The binder covers a patch of strands and adjoining loops on a bacterial GDP-mannose pyrophosphatase, where aromatic side chains lie beside charged ones. None of these designs has been made or assayed, and all structures and binding effects are predictions.

Target sequence: MLKRWTKESSRIVTENPWWTYRLDRFRIPGGAQGEYHFVDSRGSSMVVPVDGDGRLLLVNQYRYLCDRESVEFPCGGVKEGRTHAEMAAIELEEETGHSAERLVEAGTFNPFNGVTNEMCRVYIARGLRPSDRRPDETEEFELLRCTPDEVDALITAGTIWDGMSLAAWCIVKPKLRSNE

Starting binder: QKKSESEKVAEEVVKIMEEGAENGDLEGAEQEALEVVEKNGKLSRHNEQVLMLIIPMMAAYYAQQYPRKRRRR

Backbone model:
């Protein structure tokens, strides 16, 4: 069991509606002090939607920073006043135009654990139904329906390169055979 | 409590980026803030990397709050 550090103080350096930049002061066992700068996050929700034929819904979108198209599972940050489950339902509708009868949490991960305390909760969505919700005009999405084998092929080809989508698939794929 | 070097750098970065947003020069502010971080020499590798990420994150946020009306040329 590794030794835990003790947080002695925490302050907000700056914040906005999207994130908080914090500076903690901590003490390690033995008395030495340190500082930890990090991005304080409410978390994120990721959804792996499964249709009645067992195909997964993914979205293709443009990622400005890498100047590339990116095939991803629906995902978004948890907004103030919302739970992870509520945001999962919202992101599913906004990105795919579908709602789900059932959302079941399949696992969780941290996308950048040296920098942020963000925990992404991954949901499997079933009982998909078309919905009237539309994405923002500045967000262009192309919907894909893929078998699990096709998702694996897209990963092997490098077409799916988003680390959060890779982590979500790693968590969810084994559970698709267990009826969860 | 006395402010550490990393805390002073963080506050300076925030000030530079806020002023850049108010003055309509996020690109200049970003470059200036990055130089402050890089030239400090007393930051841990971790804290330097976080500050290097904070700068573009602030720029992205402010770009949505204070969009430049003249984007080209």
């Amino acid at each position: 069991m590794l030794k835990r550090w003790t947080k002695e103080s925490s302050r907000i350096v700056t914040e906005n509606p999207w994130w908080t930049y914090r500076l903690d002061r901590f003490r390690i066992p033995g008395g030495a002090q340190g500082e930890y700068h990090f991005v304080d996050s409410r978390g994120s929700s990721m959804v792996v939607p499964v249709d009645g034929d067992g195909r997964l819904l993914l979205v293709n979108q443009y990622r400005y920073l890498c100047d590339r198209e990116s095939v991803e599972f629906p995902c978004g940050g948890v907004k103030e006043g919302r739970t992870h489950a509520e945001m999962a339902a919202i992101e599913l509708e906004e990105e795919t135009g579908h709602s789900a009868e059932r959302l079941v949490e399949a696992g969780t991960f941290n996308p950048f654990n040296g920098v942020t305390n963000e925990m992404c909760r991954v949901y499997i969505a079933r009982g998909l139904r078309p919905s009237d919700r539309r994405p923002d005009e500045t967000e262009e999405f192309e919907l894909l329906r893929c078998t699990p084998d096709e998702v694996d092929a897209l990963i092997t080809a490098g077409t799916i390169w988003d680390g959060m989508s890779l982590a979500a698939w790693c968590i969810v794929k084994p559970k698709l055979r267990s009826n969860e | 409590q006395k402010k550490s070097e990393s805390e002073k750098v963080a506050e300076e970065v925030v000030k530079i980026m806020e002023e850049g947003a108010e003055n309509g020069d996020l690109e200049g502010a970003e470059q200036e803030a990055l130089e402050v971080v890089e030239k400090n020499g007393k930051l841990s590798r971790h804290n330097e990397q976080v500050l290097m990420l904070i700068i573009p994150m602030m720029a992205a946020y402010y770009a949505q709050q204070y969009p430049r009306k003249r984007r080209r040329r």

In the starting design, the first helix runs past the target's Arg11, Thr14, Tyr21, Glu35 and His37. The third helix reaches from the target's Phe112 and Val115 to its Trp18 and Trp19.

The first step puts serine in place of Glu11, isoleucine in place of Val50 and leucine in place of Met58. A weaker binder is expected. The salt bridge to the target's Arg11 disappears, and Leu58 keeps the target's Trp19 but loses its Thr14. These losses may outweigh Ile50's added contact with target Val115.

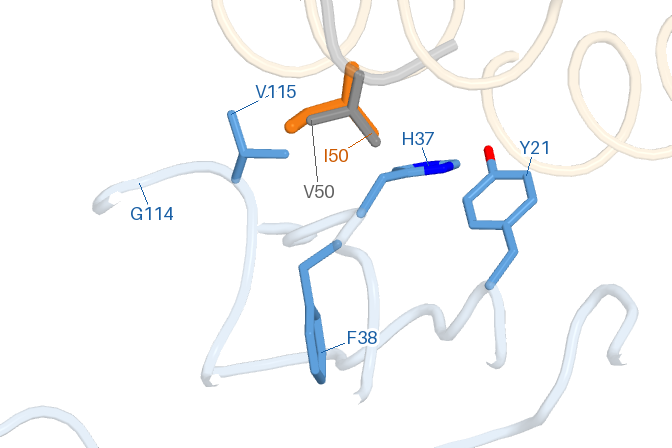
Isoleucine in place of Val50 near target His37 and Val115, with the old side chain gray, the new one orange and target residues blue. Only one of the repeated predictions is pictured each time, with dashes for its possible hydrogen bonds; the description keeps to bonds found in a majority of the models.

With leucine in place of Ala10, isoleucine in place of Glu11, valine in place of Leu51 and aspartate in place of Met57, the design is expected to bind much more weakly. Leu10 adds contact with target Val13, but the Arg11 bridge goes and Val51 only grazes target Tyr21. Asp57 brings charge where methionine lay against the target's Trp19 and Val39, probably a poor match for these nonpolar partners.

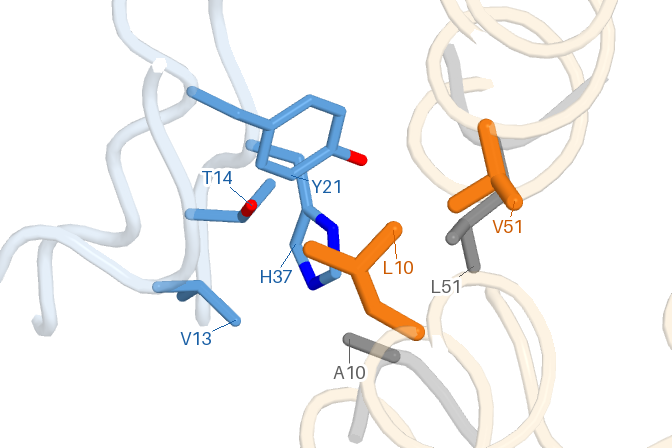
Leucine in place of Ala10 and valine in place of Leu51, near target Val13, Tyr21 and His37.

Glutamate in place of Ser6, alanine in place of Val14 and tyrosine in place of both Glu11 and Glu18 give a much weaker expected binder. No reliable binding position emerges. Ser6 had hydrogen-bonded to the target's Glu35 and His37, and glutamate there might repel Glu35.

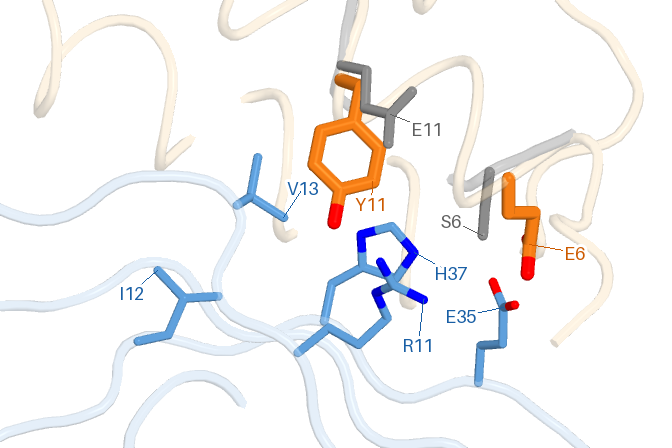
Glutamate in place of Ser6 and tyrosine in place of Glu11, near target Arg11, Glu35 and His37.

The next step has leucine in place of Gln1, tyrosine in place of Glu11 and isoleucine in place of Met58, and is expected to weaken binding. Tyr11 trades the salt bridge for contact with target Val13, while the shorter Ile58 no longer reaches target Thr14.

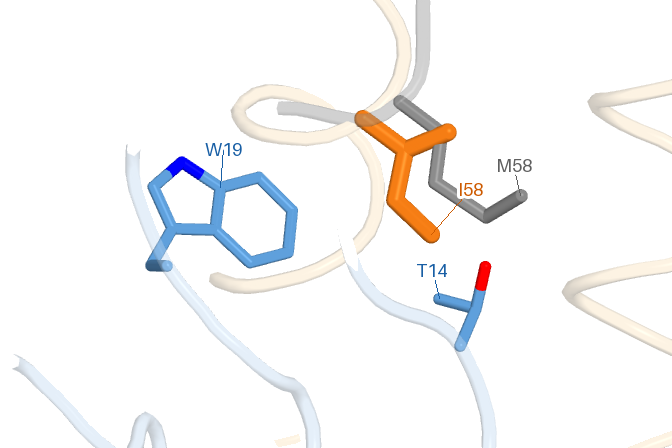
Isoleucine in place of Met58, near target Thr14 and Trp19.

Tyrosine in place of Lys2, leucine in place of Ala10, lysine in place of Glu18 and aspartate in place of Leu53 are expected to make a far weaker binder. Its placement is uncertain. Leucine may crowd the target's Tyr21, and aspartate seems ill suited to Leu53's nonpolar partners, target Phe112 and Val115.

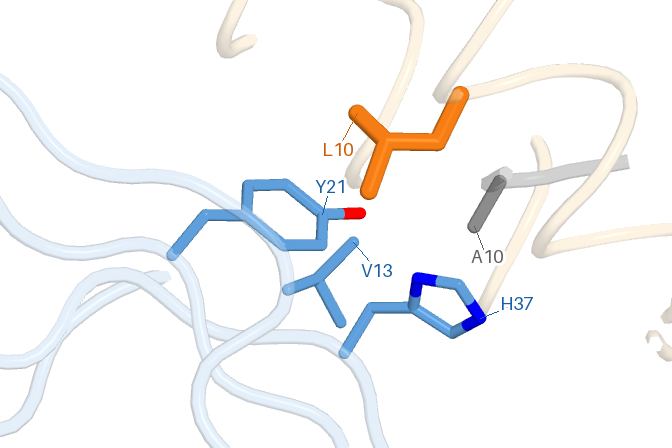
Leucine in place of Ala10, near target Val13, Tyr21 and His37.

A variant with tyrosine in place of both Ser6 and Leu53, leucine in place of Ile54 and lysine in place of Tyr61 is expected to be a much weaker binder. It cannot be placed reliably. The new rings may be too bulky, and Tyr61's ring no longer covers the target's Asn16, Pro17 and Trp18.

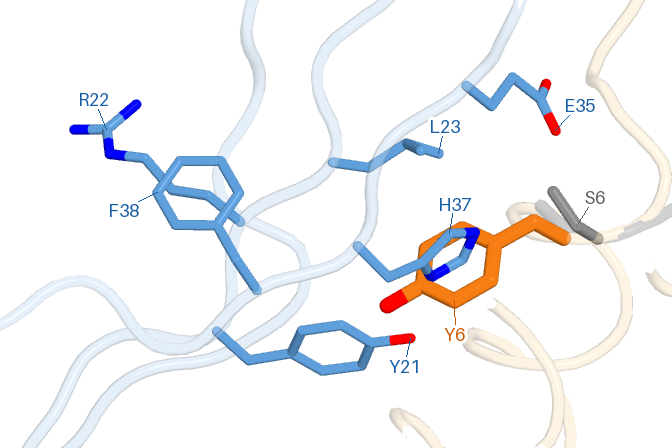
Tyrosine in place of Ser6, laid onto the earlier design's pose, near target Glu35 and His37.

For glutamine in place of Ser6, serine in place of Asn47 and valine in place of Ala60, much weaker binding is expected. The model finds no convincing arrangement. Ser6 and Asn47 both hydrogen-bonded to target Glu35 and His37, Asn47 through their backbone, and side chains of different lengths may miss those partners.

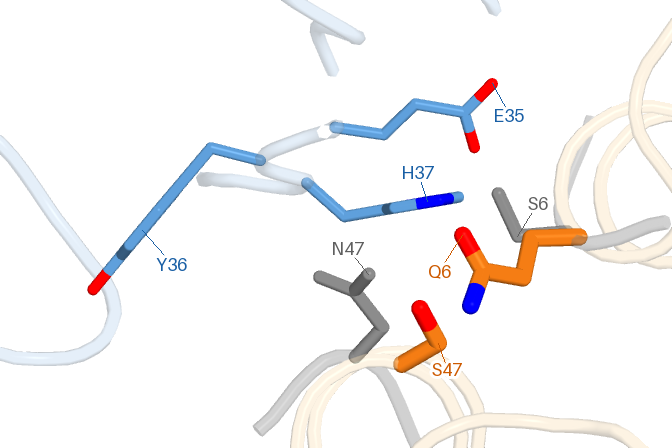
Glutamine in place of Ser6 and serine in place of Asn47, near target Glu35 and His37.

Aspartate in place of Ser6, lysine in place of Ala10, serine in place of Val14 and methionine in place of Ala60 yield a far weaker expected binder. Where it sits is unclear. Aspartate could repel target Glu35, while lysine brings length and charge where alanine fitted against target Tyr21.

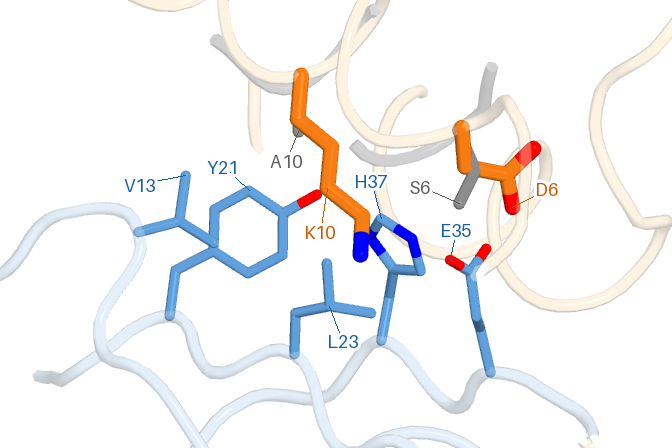
Lysine in place of Ala10 and aspartate in place of Ser6, laid onto the earlier design's pose, near target Tyr21 and Glu35.

Another step combines tyrosine in place of Glu11, isoleucine in place of Met58 and glycine in place of Ala60. The expected result is a weaker binder. Tyr11 and Ile58 again forfeit target Arg11 and Thr14, and Gly60 loses a faint contact with target Trp18.

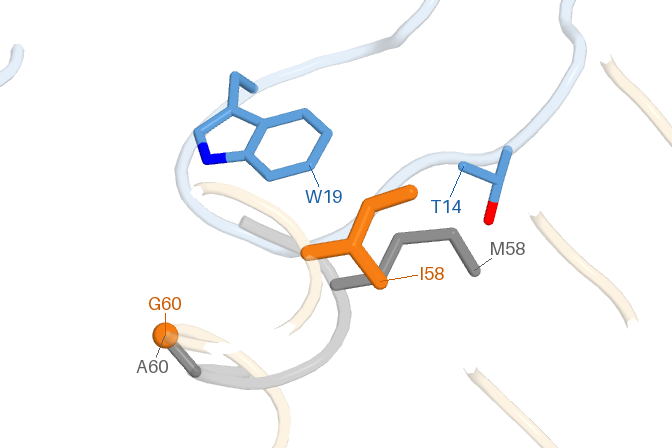
Isoleucine in place of Met58 and glycine in place of Ala60, with target Thr14 and Trp19.

With arginine in place of Gln1, glutamine in place of both Ser6 and Glu11, and proline in place of Met57, binding is expected to be far weaker. No dependable complex is modelled. Gln11 lacks the charge to pair with target Arg11, and proline may distort the third helix where it meets target Trp19.

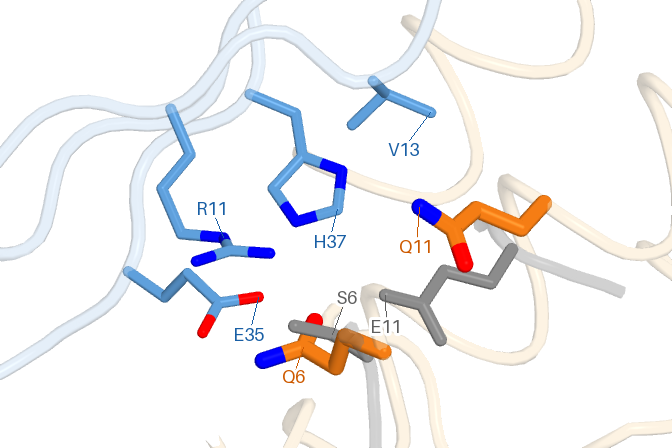
Glutamine in place of Ser6 and Glu11, near target Arg11, Glu35 and His37.

Glutamine in place of Asn47, methionine in place of Leu51 and glutamate in place of Arg68 are expected to make a stronger binder. The contacts do not readily explain this. Gln47 loses the backbone hydrogen bonds, Met51 only brushes target Tyr21 and His37, and position 68 has no lasting contact either way, although Ile54 gains target Trp19. All three changes carry forward into the best design so far.

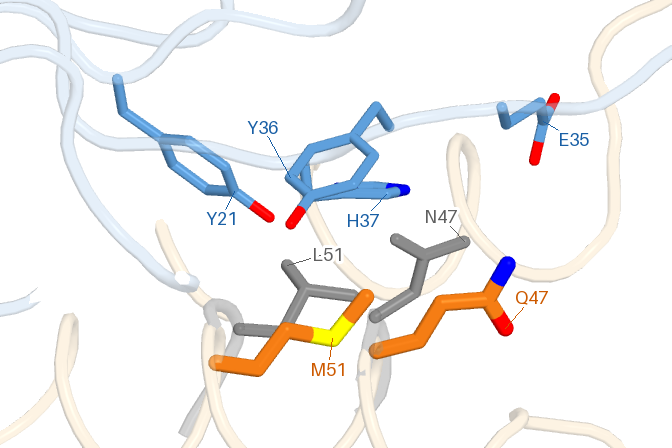
Glutamine in place of Asn47 and methionine in place of Leu51, near target Tyr21, Glu35 and His37.

Threonine in place of Leu53, valine in place of Ile54, asparagine in place of Pro56 and glutamate in place of Gln64 give a stronger expected binder. Thr53, Val54 and Glu64 keep their predecessors' partners, while Val14 gains target Tyr21 and Gln49 gains target Phe112 and Val115. Smaller side chains and the removal of a helical proline may let the binder settle closer, though no change is isolated. All four join the best design so far.

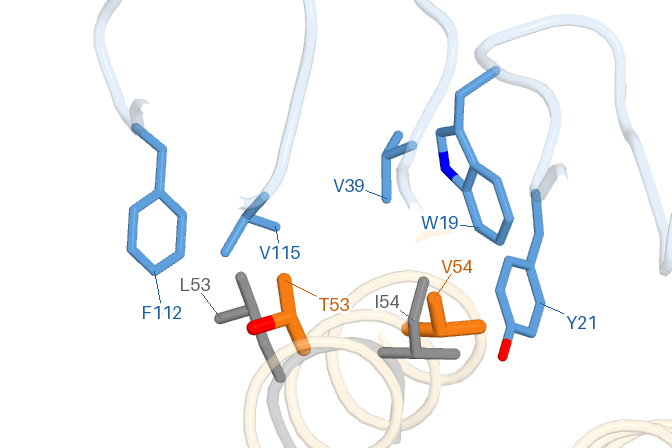
Valine in place of Ile54 and threonine in place of Leu53, near target Trp19, Tyr21, Phe112 and Val115.

Lysine in place of Glu7, phenylalanine in place of His46, isoleucine in place of Val50 and leucine in place of Val54 are expected to bind far more weakly than the best design so far. The binding position becomes uncertain. Lysine would repel target Arg11, Glu7's former salt-bridge partner, and phenylalanine cannot supply His46's hydrogen bond to the backbone of target Gly114.

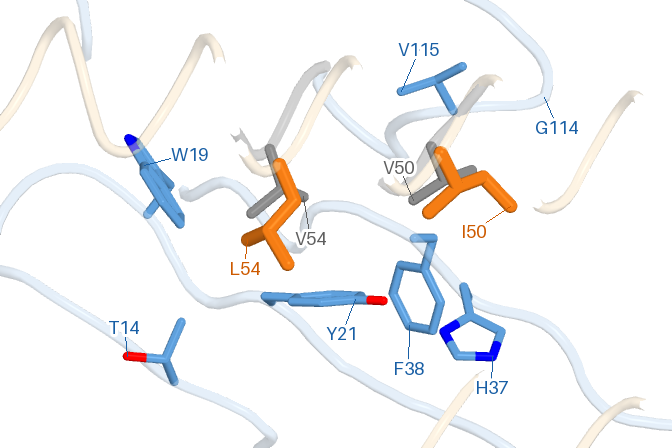
Isoleucine in place of Val50 and leucine in place of Val54, laid onto the earlier design's pose, near target Trp19, Tyr21 and His37.

Proline in place of Lys2, aspartate in place of Glu11, glutamate in place of Gln47 and leucine in place of Met57 leave expected binding about the same. Asp11 retains the salt bridge and Leu57 still lies against target Trp19 and Val39, suggesting that similar chemistry suffices, while Glu47 sits near the like-charged target Glu35. The changes are not kept.

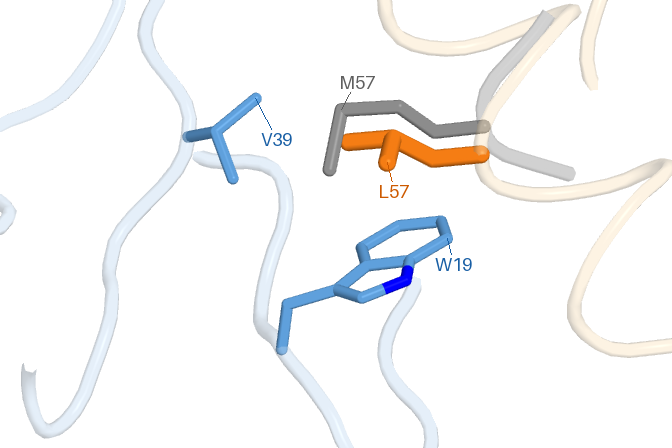
Leucine in place of Met57, near target Trp19 and Val39.

With glutamine in place of Glu11, alanine in place of Val14, glutamate in place of Lys15 and leucine in place of Met51, a weaker binder is expected. Leu51 regains target Tyr21, but Ala14 loses it and Gln11 gives up the salt bridge.

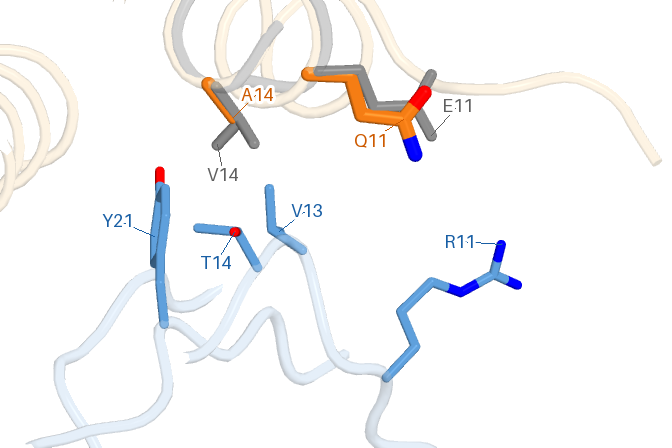
Alanine in place of Val14 and glutamine in place of Glu11, near target Arg11, Thr14 and Tyr21.

The best design overall carries the seven changes from steps eleven and twelve. It is expected to be a much stronger binder than the start, and its interface is confidently modelled.

Final binder: QKKSESEKVAEEVVKIMEEGAENGDLEGAEQEALEVVEKNGKLSRHQEQVMMTVINMMAAYYAEQYPEKRRRR

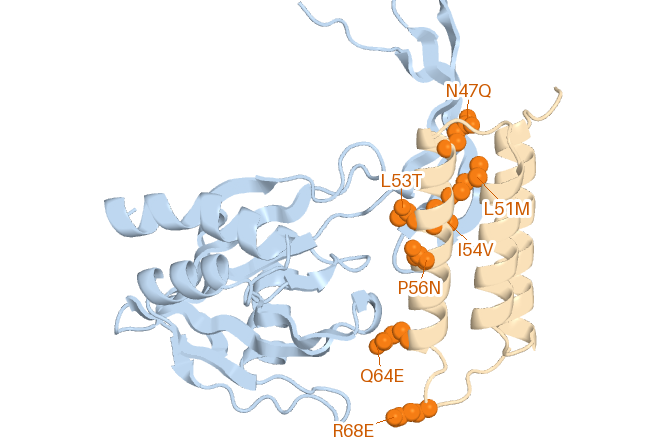
The final complex, with the target pale blue, the binder pale orange and side chains that differ from the start as orange spheres.

Because changes always come in groups, preferences at single positions are inferences. The predictions favor acidic side chains at binder positions 7 and 11, facing the target's Arg11; every variant without an acid at 11 is expected to bind more weakly. They also favor Ser6 for hydrogen bonds to target Glu35 and His37, and His46 for its bond to target Gly114.

Against the target's aromatic surface, the predictions favor compact binder residues: Ala10, Val14, Val50, Thr53 and Val54. Methionine or leucine at 57 and Met58 cover target Trp19, while Tyr61 covers target Pro17 and Trp18. They disfavor larger side chains at 6 and 10, aspartate or tyrosine at 53, leucine at 54, and aspartate or proline at 57.